The target is the bacterial large ribosomal subunit protein uL18.

Target sequence: MRDKKKRKEELSEKRKKRVREKVKGNSLKPRLTVYKSLNHIYAQLIDDEEQSTLLGASSLSPEIRKSLNDKQNKTQISKTVGNYVAKLAKEKGIILVVFDRNRYRYHGRIRSLAEGAREGGLKF

Starting nanobody, numbered sequentially along the chain: QVQLVESGGGLVQPGRSLRLSCAASGYTISGALVAWYRQAPGKQRELVASILLGGLTLYADSVKGRFTISRDNGKNTVYLQMNSLKPEDTAVYYCNVPDYDYWGQGTQVTVSS

Folding the sequences together gives this model.
Amino acid sequence: MRDKKKRKEELSEKRKKRVREKVKGNSLKPRLTVYKSLNHIYAQLIDDEEQSTLLGASSLSPEIRKSLNDKQNKTQISKTVGNYVAKLAKEKGIILVVFDRNRYRYHGRIRSLAEGAREGGLKF
Amino acid sequence: QVQLVESGGGLVQPGRSLRLSCAASGYTISGALVAWYRQAPGKQRELVASILLGGLTLYADSVKGRFTISRDNGKNTVYLQMNSLKPEDTAVYYCNVPDYDYWGQGTQVTVSS
């Protein structure tokens, strides 16, 4: 029979382990994180050690909106965002990243963004 | 019915600070994508800052390091802290929920000697 203190410690360690399994990046290999809302998508390169955003872009970014036309769907726009993030990363000398899909499945807009980023020169 | 009400604008001298607020009603913004835009006279409306679920933020290059977007979920409110204001920051500032194209009426910020 396990006592309450030992069980509590085991549960605490599981919570800590779950937190440690989160994707993390640094200034040499930043975390490429993605977020999507109903109609928009964002991508950012994060330095988790400095807790800072190195760069980012979205379907709201003016550079991307200038390149869009009425025929592009959310998936095509997501690929464009990925390409643009890769361009910004290359200008800062960043090639290697760790991809963080958050809670999203790797398909649809998320996959298109990642494919765009790879096409633009990022490796992950 | 969704309403976004901006406040906190005014006339200030260069180098000073203002904090804008966007209070939402009829819509819960705690998990939403929220953005601040601004429009100066004779110019196109431009994105200033946005805040994502989880607190991630994105800023226009012209305001990085000076402006900070944040939210208070308990008050259903988003803020824009504007430090080191410059005359080129003069504009009407709008709160926006991009997914549904909700806009506030705007609040004027004037930075002048």
């Amino acid at each position: 029979m396990r006592d309450k203190k030992k069980r509590k410690e085991e549960l605490s360690e599981k919570r800590k382990k779950r937190v440690r399994e989160k994707v993390k990046g640094n200034s040499l290999k930043p975390r490429l994180t993605v977020y999507k809302s109903l109609n928009h998508i964002y991508a950012q390169l994060i330095d988790d050690e400095e807790q800072s955003t190195l760069l980012g872009a979205s379907s709201l970014s003016p550079e991307i909106r200038k390149s869009l036309n009425d025929k592009q769907n959310k998936t095509q726009i997501s690929k464009t965002v990925g390409n643009y993030v890769a361009k910004l990363a290359k200008e800062k000398g960043i090639i290697l990243v760790v991809f963080d899909r958050n809670r999203y499945r790797y398909h649809g807009r998320i996959r298109s963004l990642a494919e765009g980023a790879r096409e633009g020169g990022l490796k992950f | 019915q969704v309403q976004l009400v901006e406040s906190g604008g005014g006339l200030v001298q260069p180098g000073r600070s203002l904090r804008l607020s966007c209070a939402a009603s009829g819509y819960t913004i705690s998990g939403a994508l929220v953005a601040w835009y601004r429009q100066a006279p004779g110019k196109q409306r431009e994105l200033v800052a946005s805040i994502l679920l989880g607190g991630l933020t994105l800023y226009a290059d012209s305001v990085k390091g000076r402006f900070t977007i944040s939210r208070d979920n308990g008050k259903n409110t988003v803020y824009l802290q504007m430090n080191s204001l410059k005359p080129e920051d003069t504009a009407v500032y709008y709160c926006n929920v991009p997914d549904y194209d909700y806009w506030g009426q705007g609040t004027q910020v004037t930075v002048s000697s």

All the structures and binding effects that follow are computed, and none has been measured.

Up, down or flat: where does binding go after G to F at position 31? Far down, by prediction. The binder's G31, in CDR1, only grazes target Y35, and with phenylalanine there the complex has no reliable modelled arrangement. The loop may need the backbone freedom of glycine, though the contacts do not settle this. The starting design remains the parent.

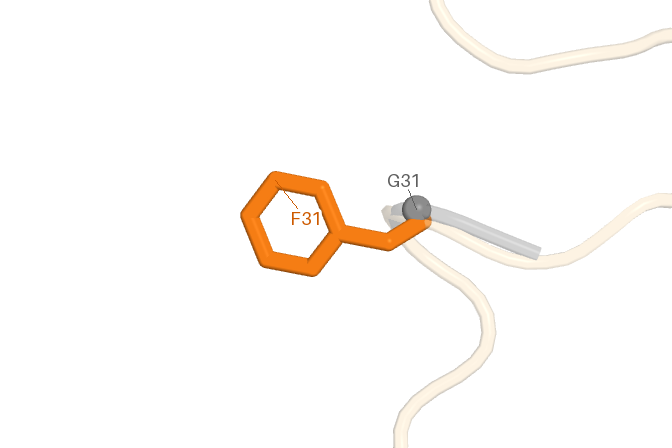
G to F at position 31 on the parent's pose, with no target residue near enough to draw; in the close-ups, old side chains are gray, new ones orange and target residues blue. Each close-up shows one of several predicted models, with close polar atoms joined by dashes; only those that persist from model to model count as bonds in the text.

Can you tell how binding shifts, if at all, with L to V at position 33? It is predicted to shift upward. In CDR1, leucine lies against target S37, H40 and Y42, whereas valine keeps only Y42, and the binder settles into a shifted position. Binder S50 and L58 lose touch with Y42, but the binder's framework Y37 gains a hydrogen bond to the backbone of target L60. The shorter side chain plausibly lets the surfaces seat better. This variant becomes the parent.

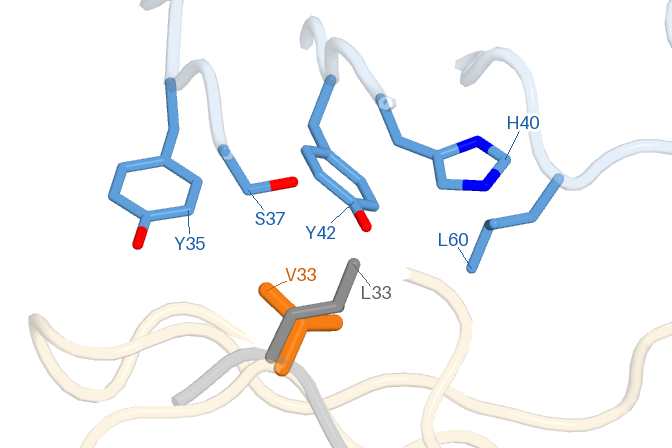
L to V at position 33, with target Y35, S37, H40, Y42 and L60.

Assume L to M at position 58 is introduced: is binding predicted to drop? No, it is predicted to rise. In CDR2, leucine rests on target Q44, G56 and A57. Methionine holds on to these and also reaches target Y42, probably because its long, unbranched side chain can bend to follow the surface of the strands. The mutation joins V33 in the parent.

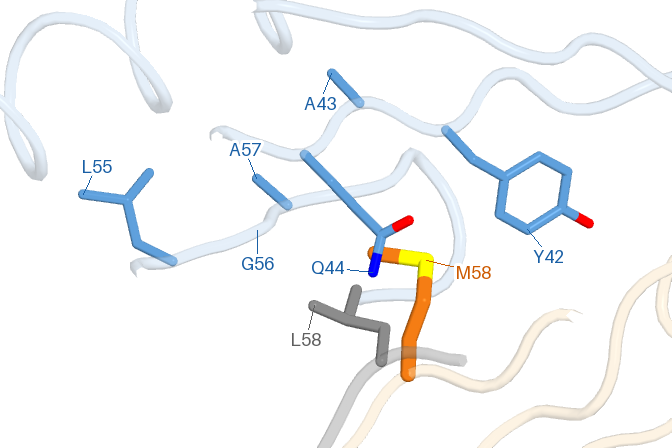
L to M at position 58, with target Y42, A43, Q44, L55, G56 and A57.

Were the binder to carry L to I at position 56, how would it fare against the parent? Likely better. Both residues sit against target Y35 from CDR2, so the contacts do not explain the gain. Isoleucine branches nearer the backbone, which might steady the loop or fit the aromatic ring more closely. The parent now carries V33, I56 and M58.

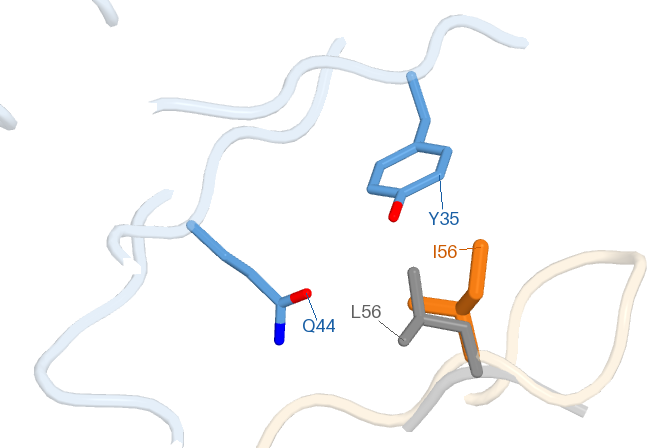
L to I at position 56, with target Y35 and Q44.

Does L to M at position 52 weaken or strengthen binding? It weakens predicted binding. Like leucine, methionine at this CDR2 position meets target Y35 and Y42, but the nearby binder residue I56 loses its contact with Y35. The branched shape of leucine may organize this hydrophobic cluster in a way that a flexible chain does not. The parent keeps L52.

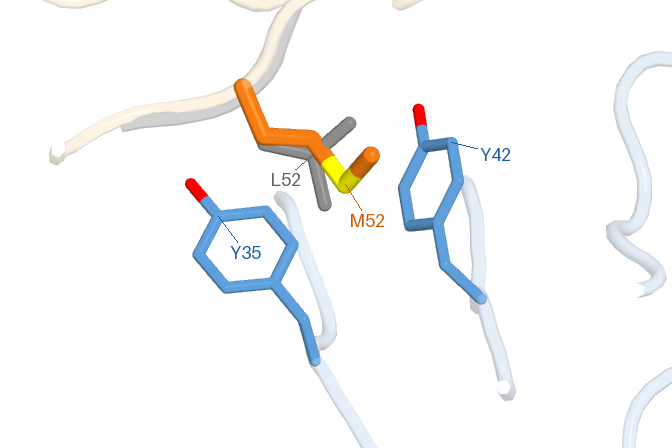
L to M at position 52, with target Y35 and Y42.

Does L to M at position 53 compromise recognition of the target? No, predicted recognition is about the same. The parent's L53, in CDR2, has no lasting contact with the target. Methionine reaches target S37, while across the interface binder Y37 and D101 both let go of target R65. These changes may cancel, or each may matter little. The mutation is not carried forward.

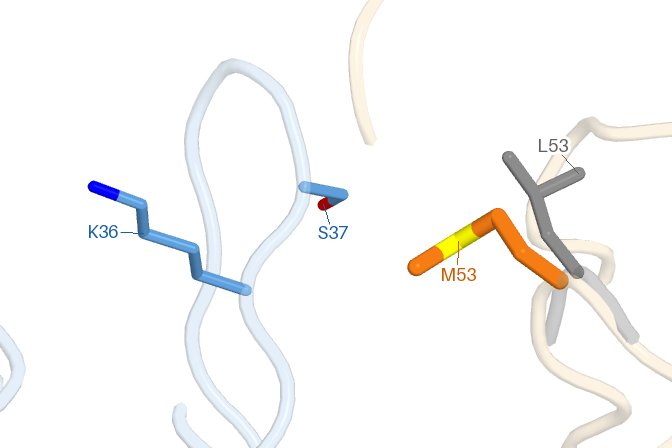
L to M at position 53, with target K36 and S37.

Is binding up, down or flat after V to L at position 33? Sharply down, in the prediction. Leucine again touches target S37 and H40 as well as Y42, and binder S50 returns to Y42. However, binder Y37 loses its hydrogen bonds to the target's L60 backbone and R65, and binder P98 no longer rests on target H40. The extra bulk seems to gain local contact at the expense of the wider fit, so V33 stays.

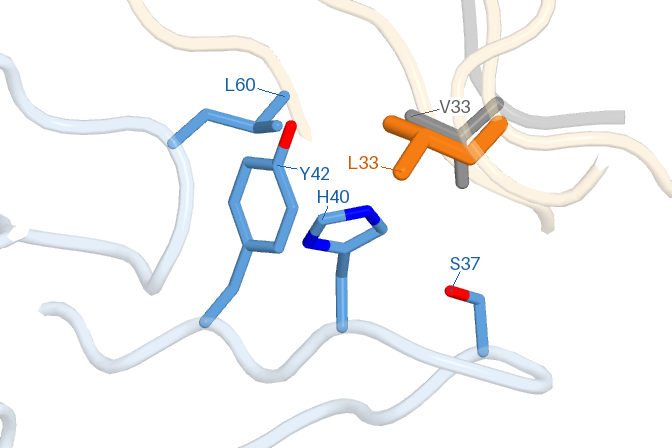
V to L at position 33, with target S37, H40, Y42 and L60.

How does binding shift, if at all, with D to Y at position 99? It is predicted to shift far downward. The binder's D99, in CDR3, nestles against target S37 and L38. It hydrogen-bonds to S37 and to the backbone of the L38–N39 loop, and its own backbone bonds to N39. With tyrosine, no dependable complex emerges. A large ring presumably cannot stand in for a compact carboxylate at this turn, and the parent is unchanged.

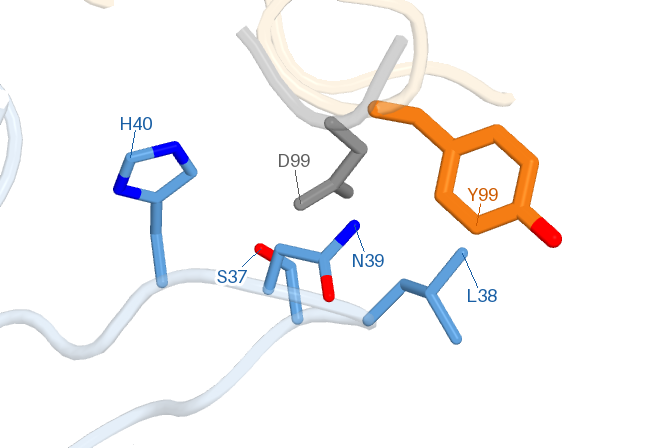
D to Y at position 99 on the parent's pose, with target S37, L38, N39 and H40.

Suppose D to N at position 101 is introduced: is binding predicted to drop? No, it is predicted to stay roughly level. The CDR3 aspartate forms a salt bridge with R65, on a target helix. Neutral asparagine makes no persistent contact, and the hydrogen bond from binder Y37 to R65 goes too. These links apparently add little, as is often true of charged pairs that compete with water. With nothing gained, the parent retains D101.

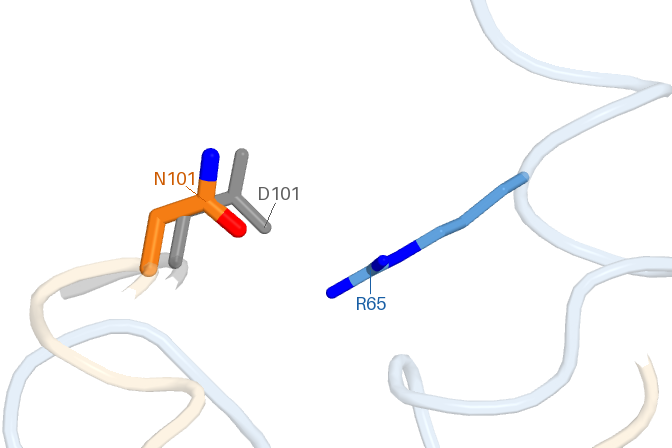
D to N at position 101, with target R65.

With M to L at position 58, how would the binder fare relative to the parent? Likely worse. This time leucine touches target Y42, Q44 and G56 but misses A57, whereas in the earlier design it reached A57 and missed Y42. Taken together, the comparisons suggest that methionine spans a patch that leucine can only partly cover. M58 stays.

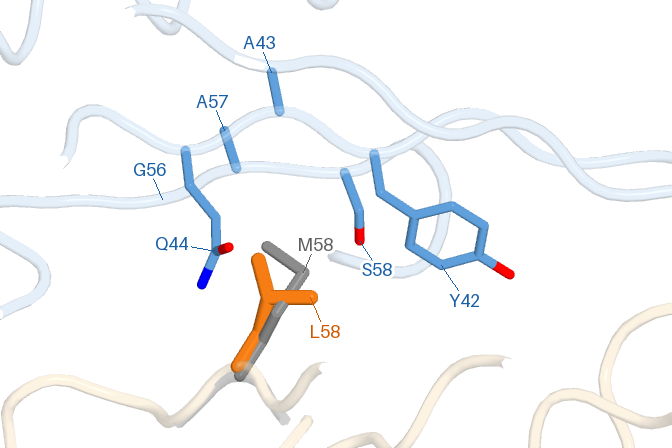
M to L at position 58, with target Y42, A43, Q44, G56, A57 and S58.

Does V to Q at position 33 weaken or strengthen binding? It is predicted to weaken it greatly. Valine offers a small nonpolar surface to target Y42, and the glutamine variant finds no convincing placement on the target. Glutamine is both longer and polar. Since leucine also does poorly here, size is the likely common problem, perhaps compounded by burying an amide.

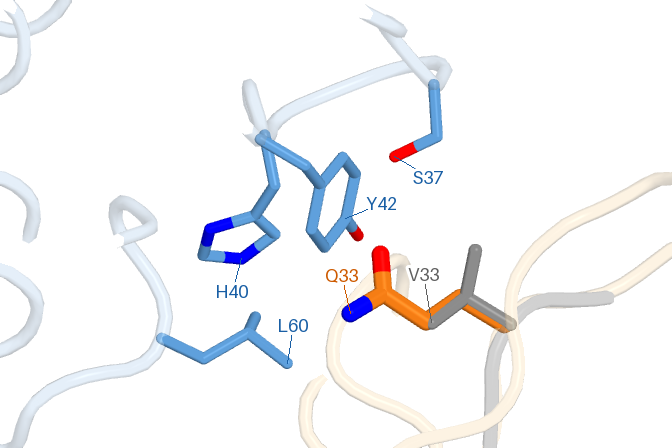
V to Q at position 33 on the parent's pose, with target S37, H40, Y42 and L60.

Does D to Q at position 99 compromise recognition? Yes, predicted recognition is badly compromised. The aspartate's hydrogen bonds to target S37 and the L38–N39 loop give way to a complex that cannot be modelled with confidence. Glutamine can form hydrogen bonds, but it is longer and uncharged, so polarity alone appears insufficient. The parent keeps D99.

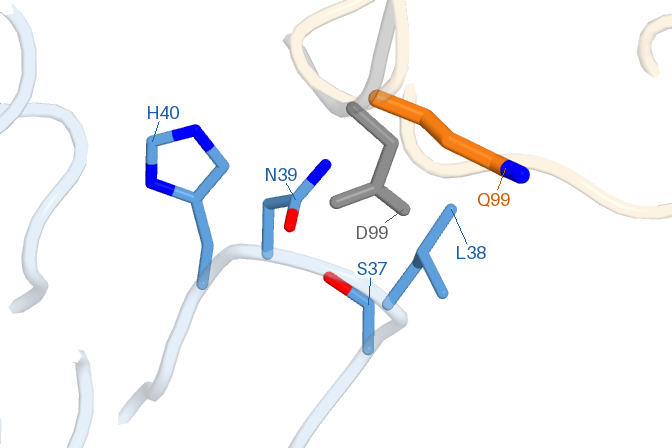
D to Q at position 99 on the parent's pose, with target S37, L38, N39 and H40.

Up, down or flat after M to S at position 58? Steeply down, as computed. Methionine stretches across target Y42, Q44, G56 and A57, and with serine the binder has no well-defined position. A short polar side chain would leave most of that patch uncovered, which could explain why serine costs more than leucine. The parent is unchanged.

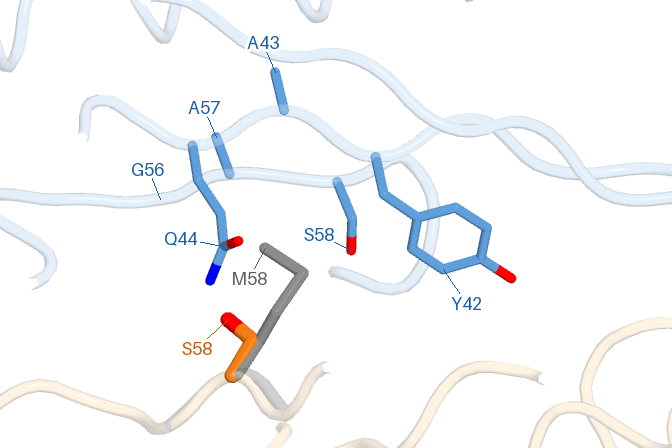
M to S at position 58 on the parent's pose, with target Y42, A43, Q44, G56, A57 and S58.

What shift in binding, if any, comes with L to W at position 52? A large downward one is predicted. Leucine fits against both target tyrosines, Y35 and Y42. Tryptophan might seem a natural partner for aromatic rings, yet this variant yields no trustworthy complex. Its broad, rigid indole probably needs more room than the site offers, and L52 stays.

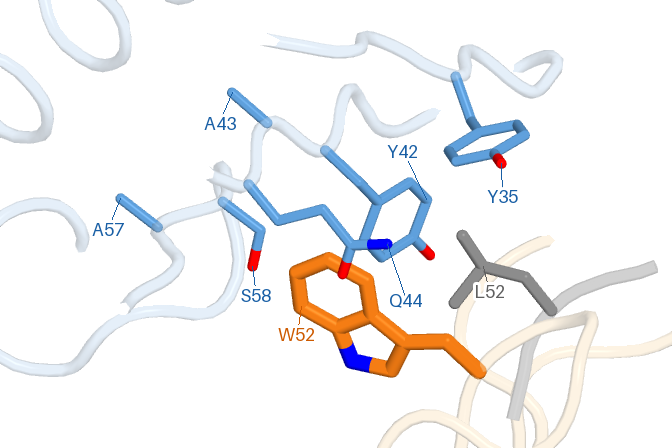
L to W at position 52, with target Y35, Y42, A43, Q44, A57 and S58.

Assume instead L to G at position 52: is binding predicted to drop? Yes, and by a wide margin. Glycine removes the side chain that meets target Y35 and Y42, and the modelled placement becomes uncertain. With methionine and tryptophan also falling short, the site seems to need hydrophobic bulk of leucine's size and shape. The parent keeps it.

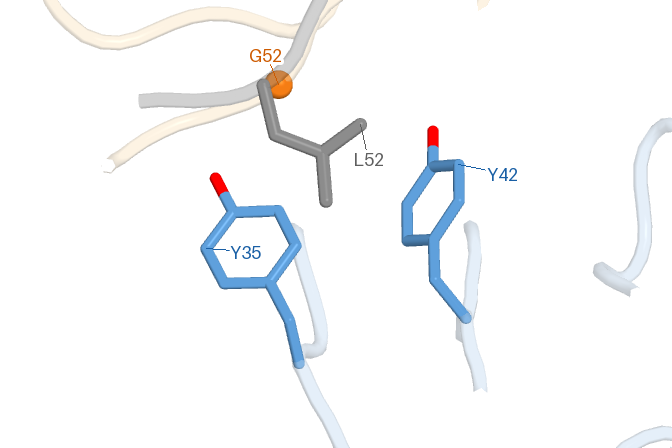
L to G at position 52, with target Y35 and Y42.

Were the binder to carry P to L at position 98, how would it compare with the parent? Likely much worse. This CDR3 proline lies against target H40 and L60, and its backbone hydrogen-bonds to H40. Leucine is also nonpolar, but gives no reliable binding arrangement. The proline ring may be holding the loop in the shape that presents the neighboring D99, and it is retained.

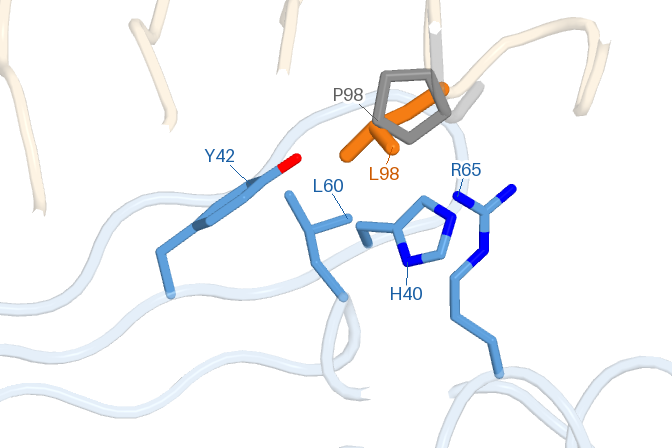
P to L at position 98 on the parent's pose, with target H40, Y42, L60 and R65.

Does D to L at position 99 weaken or strengthen binding? It weakens predicted binding severely. Leucine is close to aspartate in shape, but its side chain cannot hydrogen-bond to target S37 or the adjoining loop. The binder adopts a different pose, with L99 against target Y35, N102, R103 and Y104. All the replacements tried here point to the carboxylate as an anchor, and D99 stays.

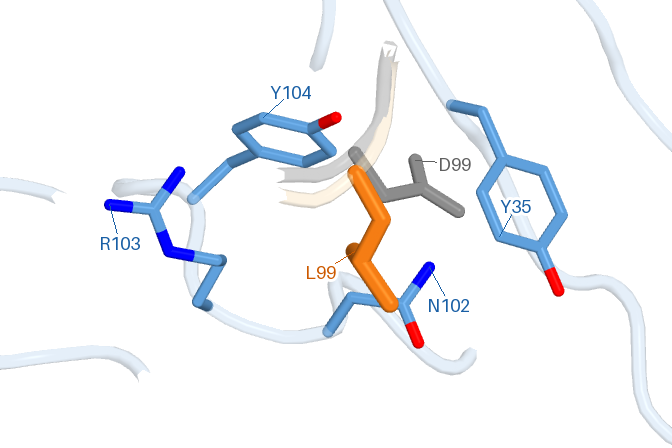
D to L at position 99, with the parent laid onto the variant's pose and target Y35, N102, R103 and Y104 drawn.

Does A to H at position 35 compromise recognition of the target? Yes, heavily, according to the prediction. The binder's A35, at the end of CDR1, just brushes target L60, and histidine leaves the complex without a credible pose. So light a contact need not mean spare room, and an imidazole ring may crowd the interface or the binder's own side chains. The parent keeps alanine.

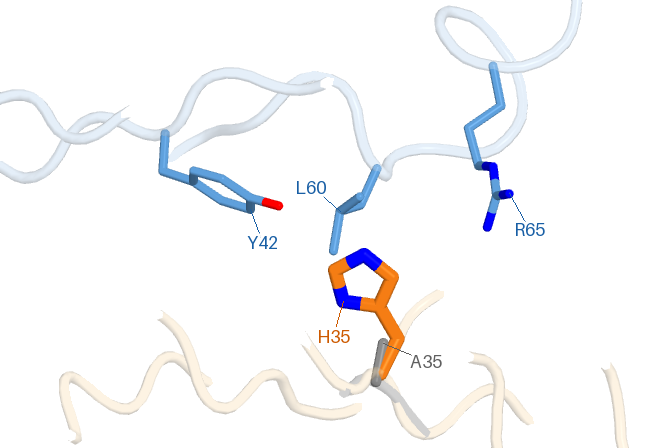
A to H at position 35 on the parent's pose, with target Y42, L60 and R65.

And is binding up, down or flat after P to D at position 98? Far down, by prediction. Target R65 is nearby and might seem to invite an acid, but no dependable complex forms in the model. Aspartate gives up proline's nonpolar surface against target H40 and L60. Like leucine, it also lacks the ring, which suggests that backbone constraint matters here. P98 stays.

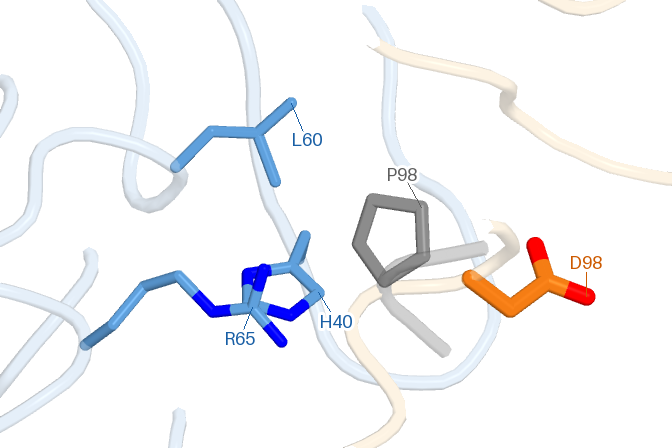
P to D at position 98 on the parent's pose, with target H40, L60 and R65.

The best design overall therefore carries L to V at position 33, L to I at position 56 and L to M at position 58. It is predicted to bind far better than the starting nanobody, and its interface is modelled with confidence.

Final sequence: QVQLVESGGGLVQPGRSLRLSCAASGYTISGAVVAWYRQAPGKQRELVASILLGGITMYADSVKGRFTISRDNGKNTVYLQMNSLKPEDTAVYYCNVPDYDYWGQGTQVTVSS

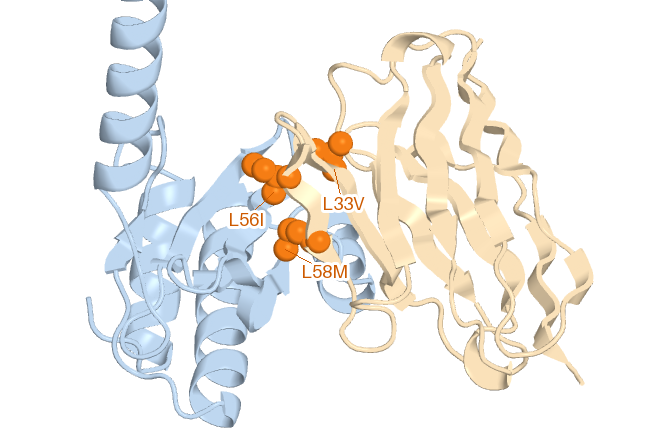
The whole final complex, with the target pale blue, the binder pale orange and the side chains that differ from the start as orange spheres.

So what does this target want from a binder? On its strands, the predictions favor closely fitted hydrophobic side chains: a small valine at binder position 33 against Y42, leucine at 52 against Y35 and Y42, isoleucine at 56 against Y35, and methionine at 58 reaching from Y42 and Q44 to G56 and A57. At the target's S37–H40 turn, they favor aspartate at binder position 99 for hydrogen bonding, with proline at 98 resting on H40 and L60. Binder Y37, L47, T57, N96 and Y100 add contacts around these sites, though none is tested by mutation.

The predictions argue against large rings at binder positions 31, 35 and 52, longer side chains at 33, loss of hydrophobic reach at 52 or 58, and replacement of P98 or D99. They tolerate methionine at 53 and the loss of the salt bridge from 101 to target R65. Above all, they favor side chains sized to let the whole interface seat, even when a larger one would touch more of the target.